# Reshaping an antibody interface with anti-sigma 70 protein

The starting design is an antibody Fv that sits against a largely helical surface of the anti-sigma 70 protein from Straboviridae.

Starting design: VH: QVQLVESGGGVVQPGRSLRLSCAASGFTFSDYTFHWVRQAPGKGLEWVALILPKFGFKYYADSVKGRFTISRDNSKNTVYLQVNTLRAEDTALYYCARLRLDYGSFRNYYLDYWGQGTLVTVSS VL: QSVLTQPPSVSAAPGQMVTISCSGSSSNIGRYSASWYQHLPGTAPKLLIYDNNKRPSGIPDRFSGSKSGTSVTLGITGLQTGDEADYYCGTWLIPSLTVVFGGGTKLTVL

Target: MLEDIRDIFAVVSILIKFEREDIFQNPNLFIEFLNELGFRSNGRALTRQNFTKMIQSLSEADKTEMIEEFNEGHKAIYAMIEMHTNRG

Predicted structure:
Amino acid sequence: MLEDIRDIFAVVSILIKFEREDIFQNPNLFIEFLNELGFRSNGRALTRQNFTKMIQSLSEADKTEMIEEFNEGHKAIYAMIEMHTNRG
Amino acid sequence: QVQLVESGGGVVQPGRSLRLSCAASGFTFSDYTFHWVRQAPGKGLEWVALILPKFGFKYYADSVKGRFTISRDNSKNTVYLQVNTLRAEDTALYYCARLRLDYGSFRNYYLDYWGQGTLVTVSS
Amino acid sequence: QSVLTQPPSVSAAPGQMVTISCSGSSSNIGRYSASWYQHLPGTAPKLLIYDNNKRPSGIPDRFSGSKSGTSVTLGITGLQTGDEADYYCGTWLIPSLTVVFGGGTKLTVL
């Protein structure tokens, strides 16, 4: 679980590097992209619902660690977490 | 019968260009990611580039970035590699390969079918 | 230098067994599945093993794979002269969207 989320955030950093922020700024489009790369949740394709649950499973310490680990994408990763936590 | 057939190789002088093609048959071409992998004389396999099916996302090895362009034409079931500004070190047999995804195993990627290769020789 | 380390060569007699190692790190083999490819000179490379230890259809069960920590191993039993080839391990690194191959191992069947 945590390693899968780490890989997902690495994809955000790659999309920034290739100037394709449009992909992760649209949650449905980002989920389609992740599914194309082969990401899954419990053997099932990612959906808005199961992806949100995955992000919500992060502790506050884990969220902080992820944001700090991906320096080039830290603002985008923070925004991705906020988008999927049901908290403003 | 899955088949990949590369073409377009040849002998060229440094600084020149070639367009390599990979014609695919026996499967739904538009569903698959494709890779180019090359092997220089006396060397091992070196990954060169990939192209995703839906998003058209392209990624390159540092050794070819800025000089090579991968593309695809789903209507012709063909992948292309435009190889520009060729150098002696680009001399290699260039293979096209199909990426297989086994859903249910998130980190399980492998190249299940390869072509026979097309030879590029960069010689003055 | 490849980040995946293989012995440059191995040899054994027909009918014997050989293993080929592929050593990586926690950032590649320790995290992602490995595959093995057989490359007979003058032919296309051929997938032998995927997902560390699984065989595609048409690959005989005398070919096997295993993973331990940051290393994977290809096992070949009942060696035949037709097994004389180069063998490559490979892995896909999702965070970098790159494929890395080991340096290759030449198998000689004596």
């Amino acid at each position: 679980m945590l390693e899968d989320i780490r890989d997902i955030f690495a994809v955000v950093s790659i999309l920034i590097k290739f100037e394709r922020e449009d992909i992760f700024q649209n949650p449905n489009l980002f989920i389609e992209f992740l599914n194309e790369l082969g990401f899954r949740s419990n053997g099932r394709a990612l959906t808005r619902q199961n992806f949100t649950k995955m992000i919500q499973s992060l502790s506050e310490a884990d969220k902080t660690e992820m944001i700090e680990e991906f320096n080039e994408g830290h603002k985008a990763i923070y925004a991705m977490i906020e988008m999927h936590t049901n908290r403003g | 019968q899955v088949q990949l057939v590369e073409s377009g190789g040849g002998v060229v002088q440094p600084g020149r260009s070639l367009r390599l093609s990979c014609a695919a048959s026996g499967f739904t071409f538009s569903d698959y990611t494709f890779h180019w992998v090359r092997q220089a004389p006396g060397k091992g396999l070196e990954w060169v580039a990939l192209i995703l099916p839906k998003f058209g996302f392209k990624y390159y090895a540092d050794s070819v970035k800025g000089r090579f362009t991968i593309s695809r034409d789903n209507s012709k079931n063909t992948v292309y590699l435009q190889v520009n500004t060729l150098r002696a070190e680009d001399t290699a047999l260039y293979y096209c390969a199909r990426l297989r995804l086994d859903y249910g195993s998130f980190r399980n990627y492998y190249l299940d079918y390869w072509g026979q290769g097309t030879l590029v020789t960069v010689s003055s | 230098q490849s980040v995946l380390t293989q012995p440059p060569s191995v040899s054994a007699a027909p009918g014997q067994m050989v293993t080929i190692s592929c050593s990586g790190s926690s950032s590649n083999i320790g995290r992602y599945s490995a595959s093995w490819y057989q490359h007979l000179p003058g032919t296309a490379p051929k997938l032998l093993i995927y997902d560390n230890n699984k065989r595609p259809s048409g690959i005989p069960d005398r070919f096997s794979g295993s993973k331990s920590g940051t290393s994977v191993t290809l096992g070949i039993t009942g060696l035949q002269t037709g097994d004389e080839a180069d063998y490559y391990c490979g892995t896909w690194l999702i965070p970098s969207l790159t494929v890395v191959f080991g340096g290759g191992t030449k198998l000689t069947v004596l």

Numbering runs sequentially along each chain. Heavy-chain Leu52, Phe55, Phe57 and Tyr59, with light-chain Leu97, cover a hydrophobic patch that includes target Ile14, Phe18, Phe33 and Leu37. Heavy-chain Arg107 and light-chain Arg31 form salt bridges with an acidic stretch, target Glu3, Asp4 and Asp7.

All structures and binding effects described here come from a predictive model, not from laboratory measurement. Each round makes replacements in the template, the best design so far.

## Round 1

Problem: What follows from heavy-chain p.Leu52Gly/p.Tyr103His?

Solution: The pair is predicted to be strongly deleterious. In the template, Leu52 in CDR-H2 rests against target Phe33, Glu36 and Leu37, and Tyr103 in CDR-H3 against target Arg40. The variant cannot be placed reliably. Glycine plausibly leaves a hollow over the hydrophobic patch, though histidine may share the blame.

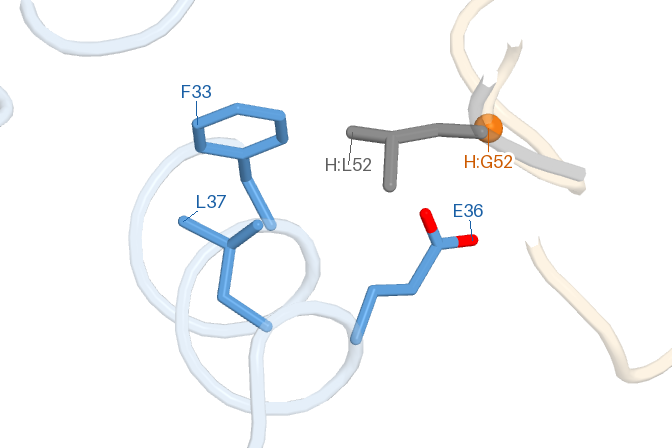
Heavy-chain p.Leu52Gly, with the old side chain in gray, the new residue in orange, and target Phe33, Glu36 and Leu37 in blue. In every panel, a dashed line is a polar contact in that particular model; the discussion ignores those that don't recur across predictions.

## Round 2

Problem: How does heavy-chain p.Phe55Trp/p.Tyr109Leu fare?

Solution: A strongly deleterious effect is predicted, so the template stays. Its Phe55 nestles among target Ile23, Leu29, Glu32, Phe33 and Glu36, while its Tyr109 touches target Leu37 and hydrogen-bonds to that residue's backbone. No dependable pose emerges, but tryptophan may be too bulky, and leucine lacks the bonding hydroxyl.

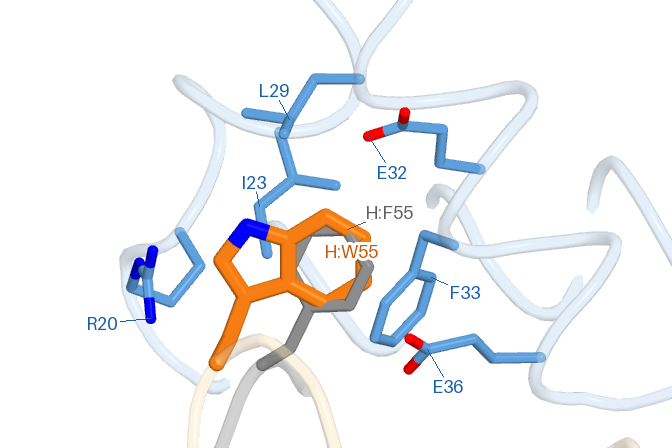
Heavy-chain p.Phe55Trp with target Ile23, Leu29, Phe33 and Glu36.

## Round 3

Problem: What does heavy-chain p.Tyr103Trp do alongside light-chain p.Ile94Ala?

Solution: The combination is predicted to be deleterious and is dropped. Tryptophan keeps the contact with target Arg40, and heavy-chain Phe106 gains one with target Leu37. In CDR-L3, isoleucine grazes target Phe39, whereas alanine grazes Asp7 and Ile14. These small shifts do not explain the decline.

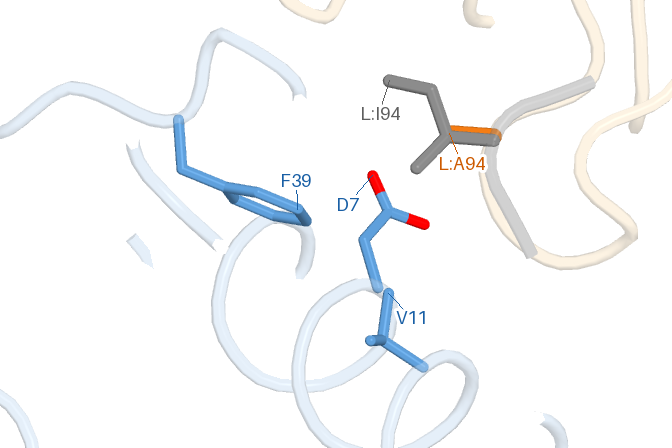
Light-chain p.Ile94Ala with target Asp7, Val11 and Phe39.

## Round 4

Problem: What is the effect of heavy-chain p.Lys54Gly/p.Arg107Ser?

Solution: It is predicted to be deleterious. Glycine preserves the backbone hydrogen bond to target Glu36 but gives up lysine's salt bridge with Glu32. Serine loses arginine's bridges to target Asp4 and Asp7. A new bridge from light-chain Arg31 to target Asp4 apparently cannot compensate.

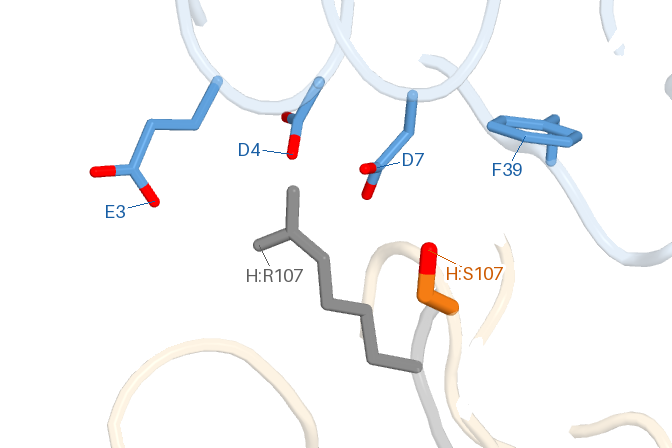
Heavy-chain p.Arg107Ser with target Glu3, Asp4, Asp7 and Phe39.

## Round 5

Problem: How does heavy-chain p.Lys54Ser/p.Arg107Ser compare with the template?

Solution: This pair is also predicted to be deleterious. Its pose is uncertain, but neither serine can reproduce the salt bridges to target Glu32, Asp4 and Asp7. Removing two positive charges together probably suits this acidic surface poorly.

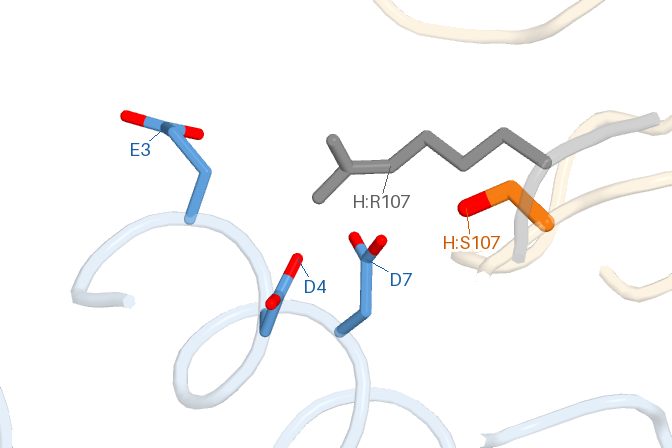
Heavy-chain p.Arg107Ser with target Glu3, Asp4 and Asp7.

## Round 6

Problem: What comes of heavy-chain p.Phe55Ile with light-chain p.Leu97Met?

Solution: The predicted effect is neutral, and the template is retained. Isoleucine keeps most of phenylalanine's partners and adds a backbone hydrogen bond to target Glu36, while heavy-chain Phe57 takes over target Ile23. Methionine covers target Ile14 and Leu37 as leucine does. Although the bridge from heavy-chain Lys54 to target Glu32 disappears, both sites seem to tolerate these hydrophobic substitutes.

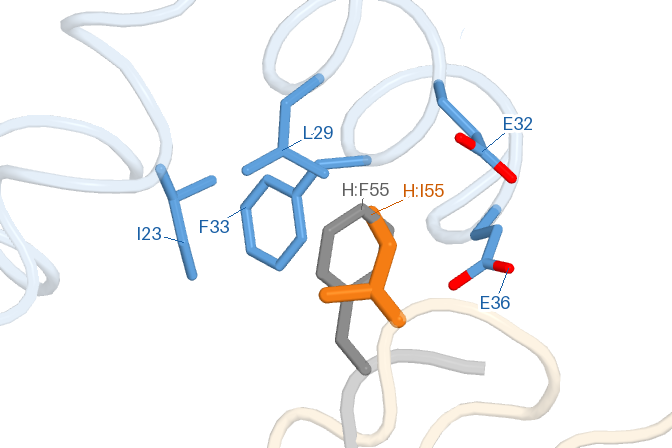
Heavy-chain p.Phe55Ile with target Ile23, Leu29, Phe33 and Glu36.

## Round 7

Problem: What happens with heavy-chain p.Phe106Trp/p.Tyr109Leu in CDR-H3?

Solution: The replacements are predicted to be deleterious. Tryptophan extends phenylalanine's contact with target Asp4 to Gly38 and Phe39. Leucine, however, only brushes target Leu37 and loses tyrosine's hydrogen bond, which may outweigh the added surface.

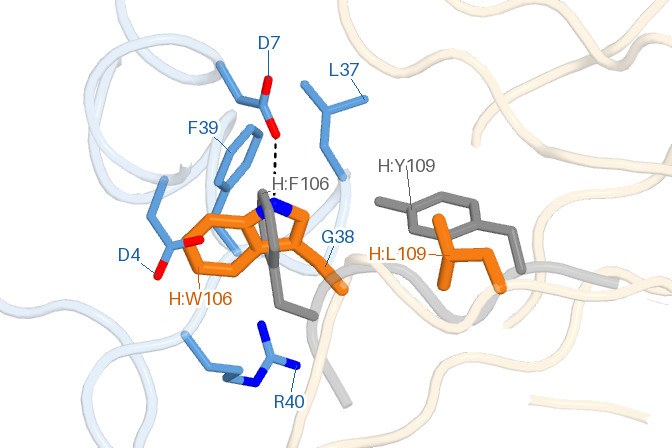
Heavy-chain p.Phe106Trp/p.Tyr109Leu with target Asp4, Leu37, Gly38 and Phe39.

## Round 8

Problem: Where does heavy-chain p.Leu52His/p.Arg107Lys lead?

Solution: The prediction is strongly deleterious, with no trustworthy pose, so the starting design remains the template. Histidine brings polarity to leucine's place beside target Phe33 and Leu37. Lysine keeps the charge but may span target Asp4 and Asp7 less well than arginine's forked tip. Either could be responsible.

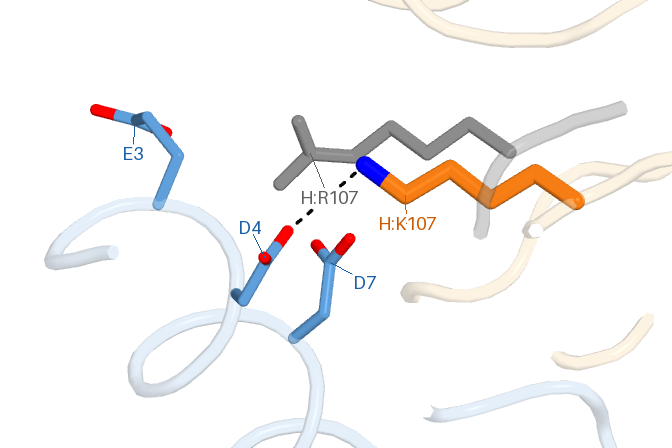
Heavy-chain p.Arg107Lys with target Glu3, Asp4 and Asp7.

## Round 9

Problem: How does heavy-chain p.Gly56Asp fare with light-chain p.Pro95Asn?

Solution: The pair is predicted to be beneficial and enters the template. Where glycine has no stable partner, aspartate makes a backbone hydrogen bond to target Arg20, and neighbouring heavy-chain Phe55 gains one too. Proline's contact with target Ala10 gives way to asparagine's with Asp7.

Elsewhere, heavy-chain Tyr59 reaches target Ile14 and heavy-chain Leu101 reaches target Glu36. Heavy-chain Lys54 loses its bond to that glutamate, and heavy-chain Phe57 leaves target Phe18. Anchoring CDR-H2 to the target arginine may help, but neither replacement is tested alone.

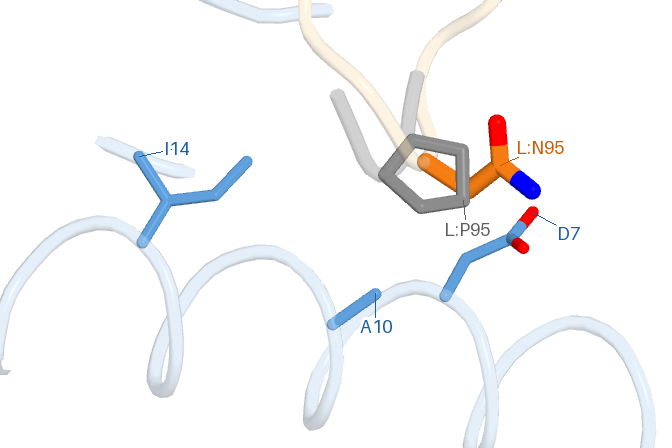
Light-chain p.Pro95Asn with target Asp7, Ala10 and Ile14.

## Round 10

Problem: What follows from heavy-chain p.Pro53Ala/p.Lys54Ser in CDR-H2?

Solution: A beneficial effect is predicted, and both are carried forward. Proline only skims target Glu36, whereas alanine bonds to it through the backbone, perhaps because removing the ring frees an amide hydrogen. Serine trades lysine's bridge with target Glu32 for backbone and side-chain hydrogen bonds to Glu36. Heavy-chain Phe106 regains target Asp4, while heavy-chain Tyr109 loses its hydrogen bond to target Leu37.

Since the same serine appears in round 5, that decline may owe more to losing heavy-chain Arg107, although the templates differ.

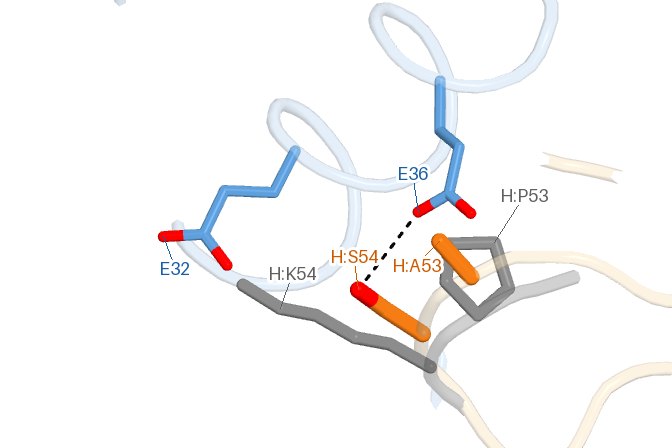
Heavy-chain p.Pro53Ala/p.Lys54Ser with target Glu32 and Glu36.

## Round 11

Problem: What does heavy-chain p.Ser105Asn do alongside light-chain p.Leu97Glu?

Solution: Together they are predicted to be strongly deleterious, and the variant's placement is unreliable. The template's serine scarcely meets target Arg40 and Gly43, but its leucine lies against target Ile14 and Leu37. Burying a carboxylate there is the likelier cost.

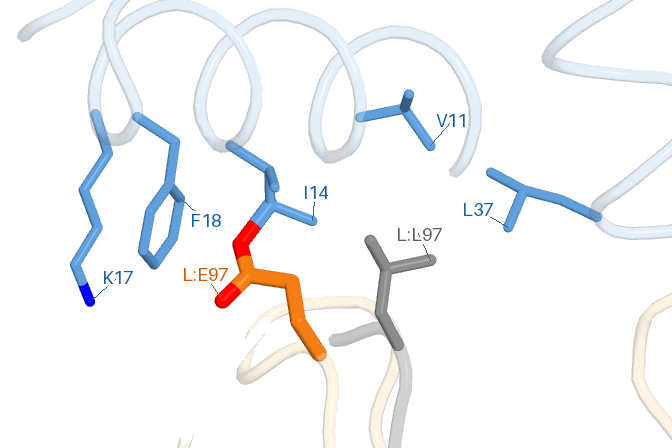
Light-chain p.Leu97Glu with target Val11, Ile14, Phe18 and Leu37.

## Round 12

Problem: What results from heavy-chain p.Tyr59Asp with light-chain p.Tyr32Ser?

Solution: The result is predicted to be strongly deleterious. Aspartate keeps target Phe18 but loses Ile14, and serine in CDR-L1 gives up both packing and a hydrogen bond with target Asp7. Light-chain Arg31 and Trp92 also lose bonds to the target backbone. Short polar side chains seem unable to match the tyrosines' reach.

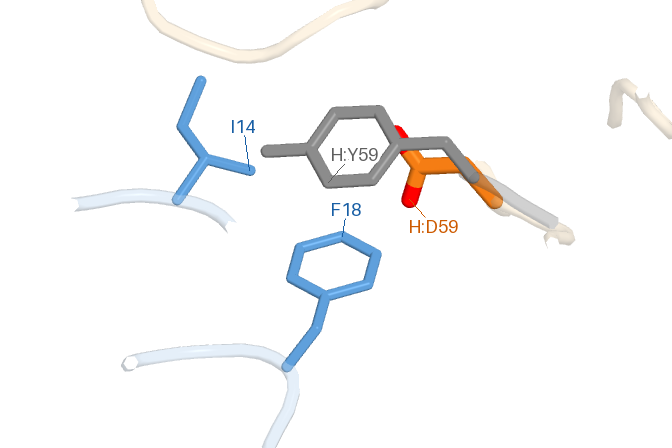
Heavy-chain p.Tyr59Asp with target Ile14 and Phe18.

## Round 13

Problem: How does the template respond to heavy-chain p.Ser54Gly with light-chain p.Ile94Ser?

Solution: This change is predicted to be strongly deleterious. Glycine retains the backbone bond to target Glu36 but forfeits the side-chain bond. Light-chain Ile94 by now lies against target Asp7, Leu37, Gly38 and Phe39, of which serine keeps only Phe39. Both losses plausibly matter.

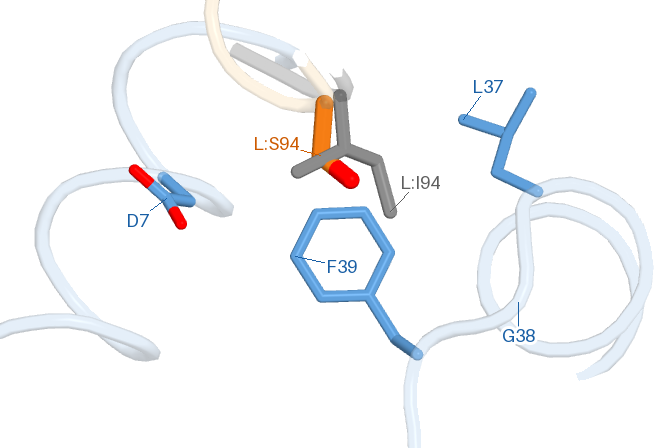
Light-chain p.Ile94Ser with target Asp7, Leu37, Gly38 and Phe39.

## Round 14

Problem: What is the effect of light-chain p.Tyr32Ile/p.Trp92Leu?

Solution: The model predicts a strongly deleterious effect. Tyrosine hydrogen-bonds to target Asp7, and tryptophan to the backbone of target Leu37. Their aliphatic replacements have no side-chain donors and make no lasting contact, suggesting that hydrophobicity alone is insufficient. Light-chain Ile94 and Asn95 also lose touch with target Leu37 and Asp7, respectively.

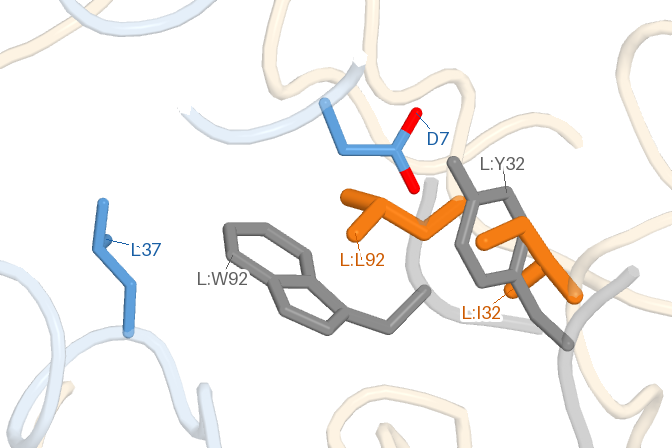
Light-chain p.Tyr32Ile/p.Trp92Leu with target Asp7 and Leu37.

## Round 15

Problem: What comes of heavy-chain p.Gly104Tyr with light-chain p.Ser96Arg?

Solution: Predicted to be beneficial, this pair joins the template. Glycine's backbone hydrogen bond with target Gly43 becomes a glancing touch from tyrosine, and arginine, like serine, hardly reaches target Ile14. Heavy-chain Tyr103 and Phe106 lose their contacts with target Arg40 and Asp4. The contacts do not account for the improvement.

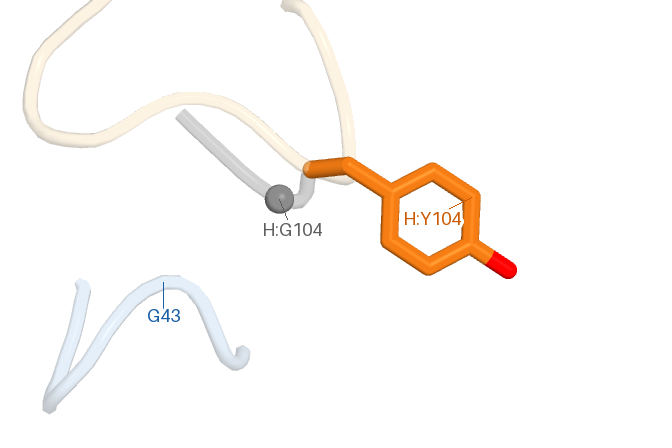
Heavy-chain p.Gly104Tyr with target Gly43.

## Round 16

Problem: How does heavy-chain p.Tyr109Ile fare with light-chain p.Leu97Arg?

Solution: The pair is predicted to be strongly deleterious and yields no credible pose. Both original residues lean on target Leu37, and the leucine also covers target Ile14. Together with rounds 6 and 11, this suggests that light-chain position 97 accepts hydrophobic side chains but neither charge, though losing the tyrosine may also hurt.

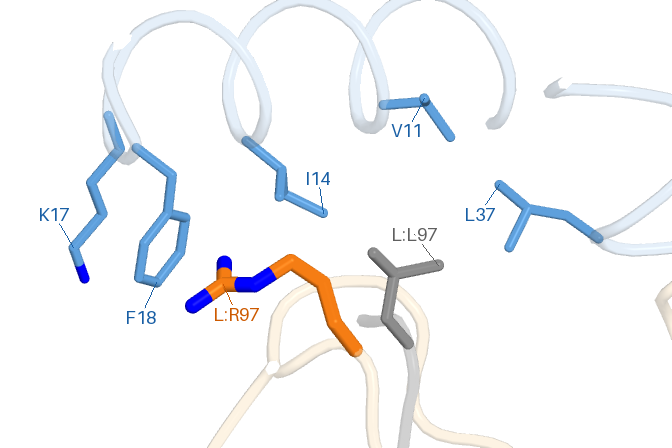
Light-chain p.Leu97Arg with target Ile14, Lys17, Phe18 and Leu37.

## Round 17

Problem: What happens with heavy-chain p.Leu52Phe and light-chain p.Asn95Asp?

Solution: A strongly deleterious outcome is predicted. Phenylalanine keeps leucine's partners, but heavy-chain Phe55 loses its bond to target Arg20 and its packing against Ile23 and Glu36, possibly through crowding. Aspartate puts a negative charge beside target Asp7, where asparagine is uncharged, so repulsion is likely. Several restored CDR-H3 contacts do not rescue the design.

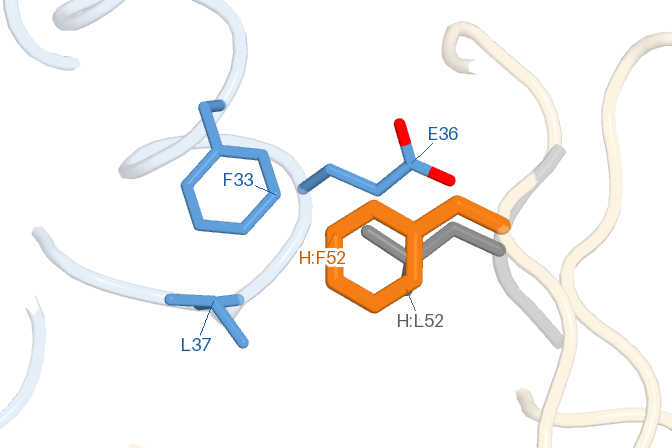
Heavy-chain p.Leu52Phe with target Phe33, Glu36 and Leu37.

## Round 18

Problem: Where does heavy-chain p.Phe55Tyr/p.Tyr59Glu lead?

Solution: It is predicted to be strongly deleterious, and the template stands. The new tyrosine bonds to the backbone of target Phe33 but no longer rests against Glu32 and Glu36. Glutamate keeps target Phe18 and loses Ile14, although heavy-chain Phe57 picks up both. Charge beside the hydrophobic patch may be costly, as may the approach of heavy-chain Lys65 to target Lys17.

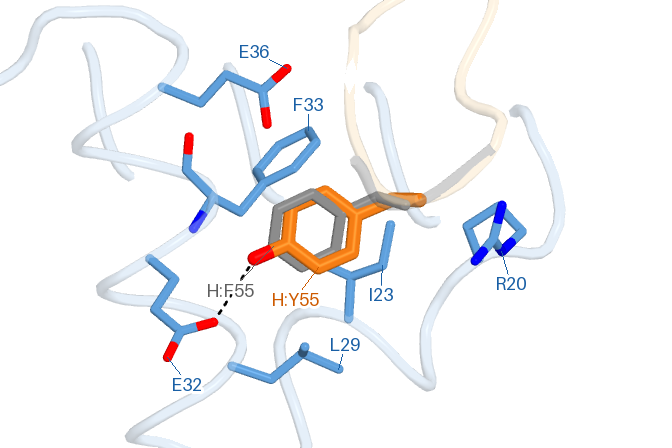
Heavy-chain p.Phe55Tyr with target Arg20, Glu32, Phe33 and Glu36.

## The best design and what the target wants

The best design is the template from round 15, predicted to bind far better than the start, with a confidently modelled interface. It carries heavy-chain p.Pro53Ala/p.Lys54Ser/p.Gly56Asp/p.Gly104Tyr and light-chain p.Pro95Asn/p.Ser96Arg.

Final design: VH: QVQLVESGGGVVQPGRSLRLSCAASGFTFSDYTFHWVRQAPGKGLEWVALILASFDFKYYADSVKGRFTISRDNSKNTVYLQVNTLRAEDTALYYCARLRLDYYSFRNYYLDYWGQGTLVTVSS VL: QSVLTQPPSVSAAPGQMVTISCSGSSSNIGRYSASWYQHLPGTAPKLLIYDNNKRPSGIPDRFSGSKSGTSVTLGITGLQTGDEADYYCGTWLINRLTVVFGGGTKLTVL

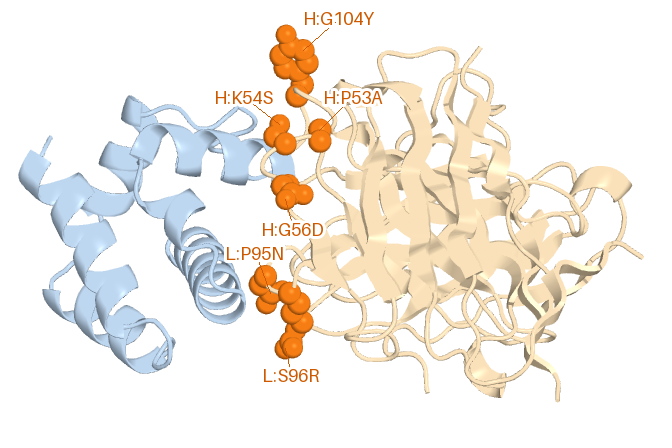
The final complex, with the target in pale blue, the binder in pale orange and side chains that differ from the start as orange spheres.

The predictions favor hydrophobic cover over target Ile14, Phe18, Phe33 and Leu37, supplied by heavy-chain Leu52, Phe55, Phe57, Tyr59 and Tyr109 and light-chain Ile94 and Leu97. Around it they favor hydrogen bonds: heavy-chain Ala53 and Ser54 to target Glu36, backbone bonds from heavy-chain positions 55 and 56 to target Arg20, and light-chain Tyr32 and Trp92 to target Asp7 and Leu37. Heavy-chain Arg107 and light-chain Arg31 complement the acidic stretch.

Because replacements come in pairs, single-position rules remain inferences. The predictions argue against charge at light-chain position 97, acids at heavy-chain position 59 or light-chain position 95, a much smaller or larger residue at heavy-chain position 52, and shortening the side chains that reach target Asp4, Asp7 and Leu37.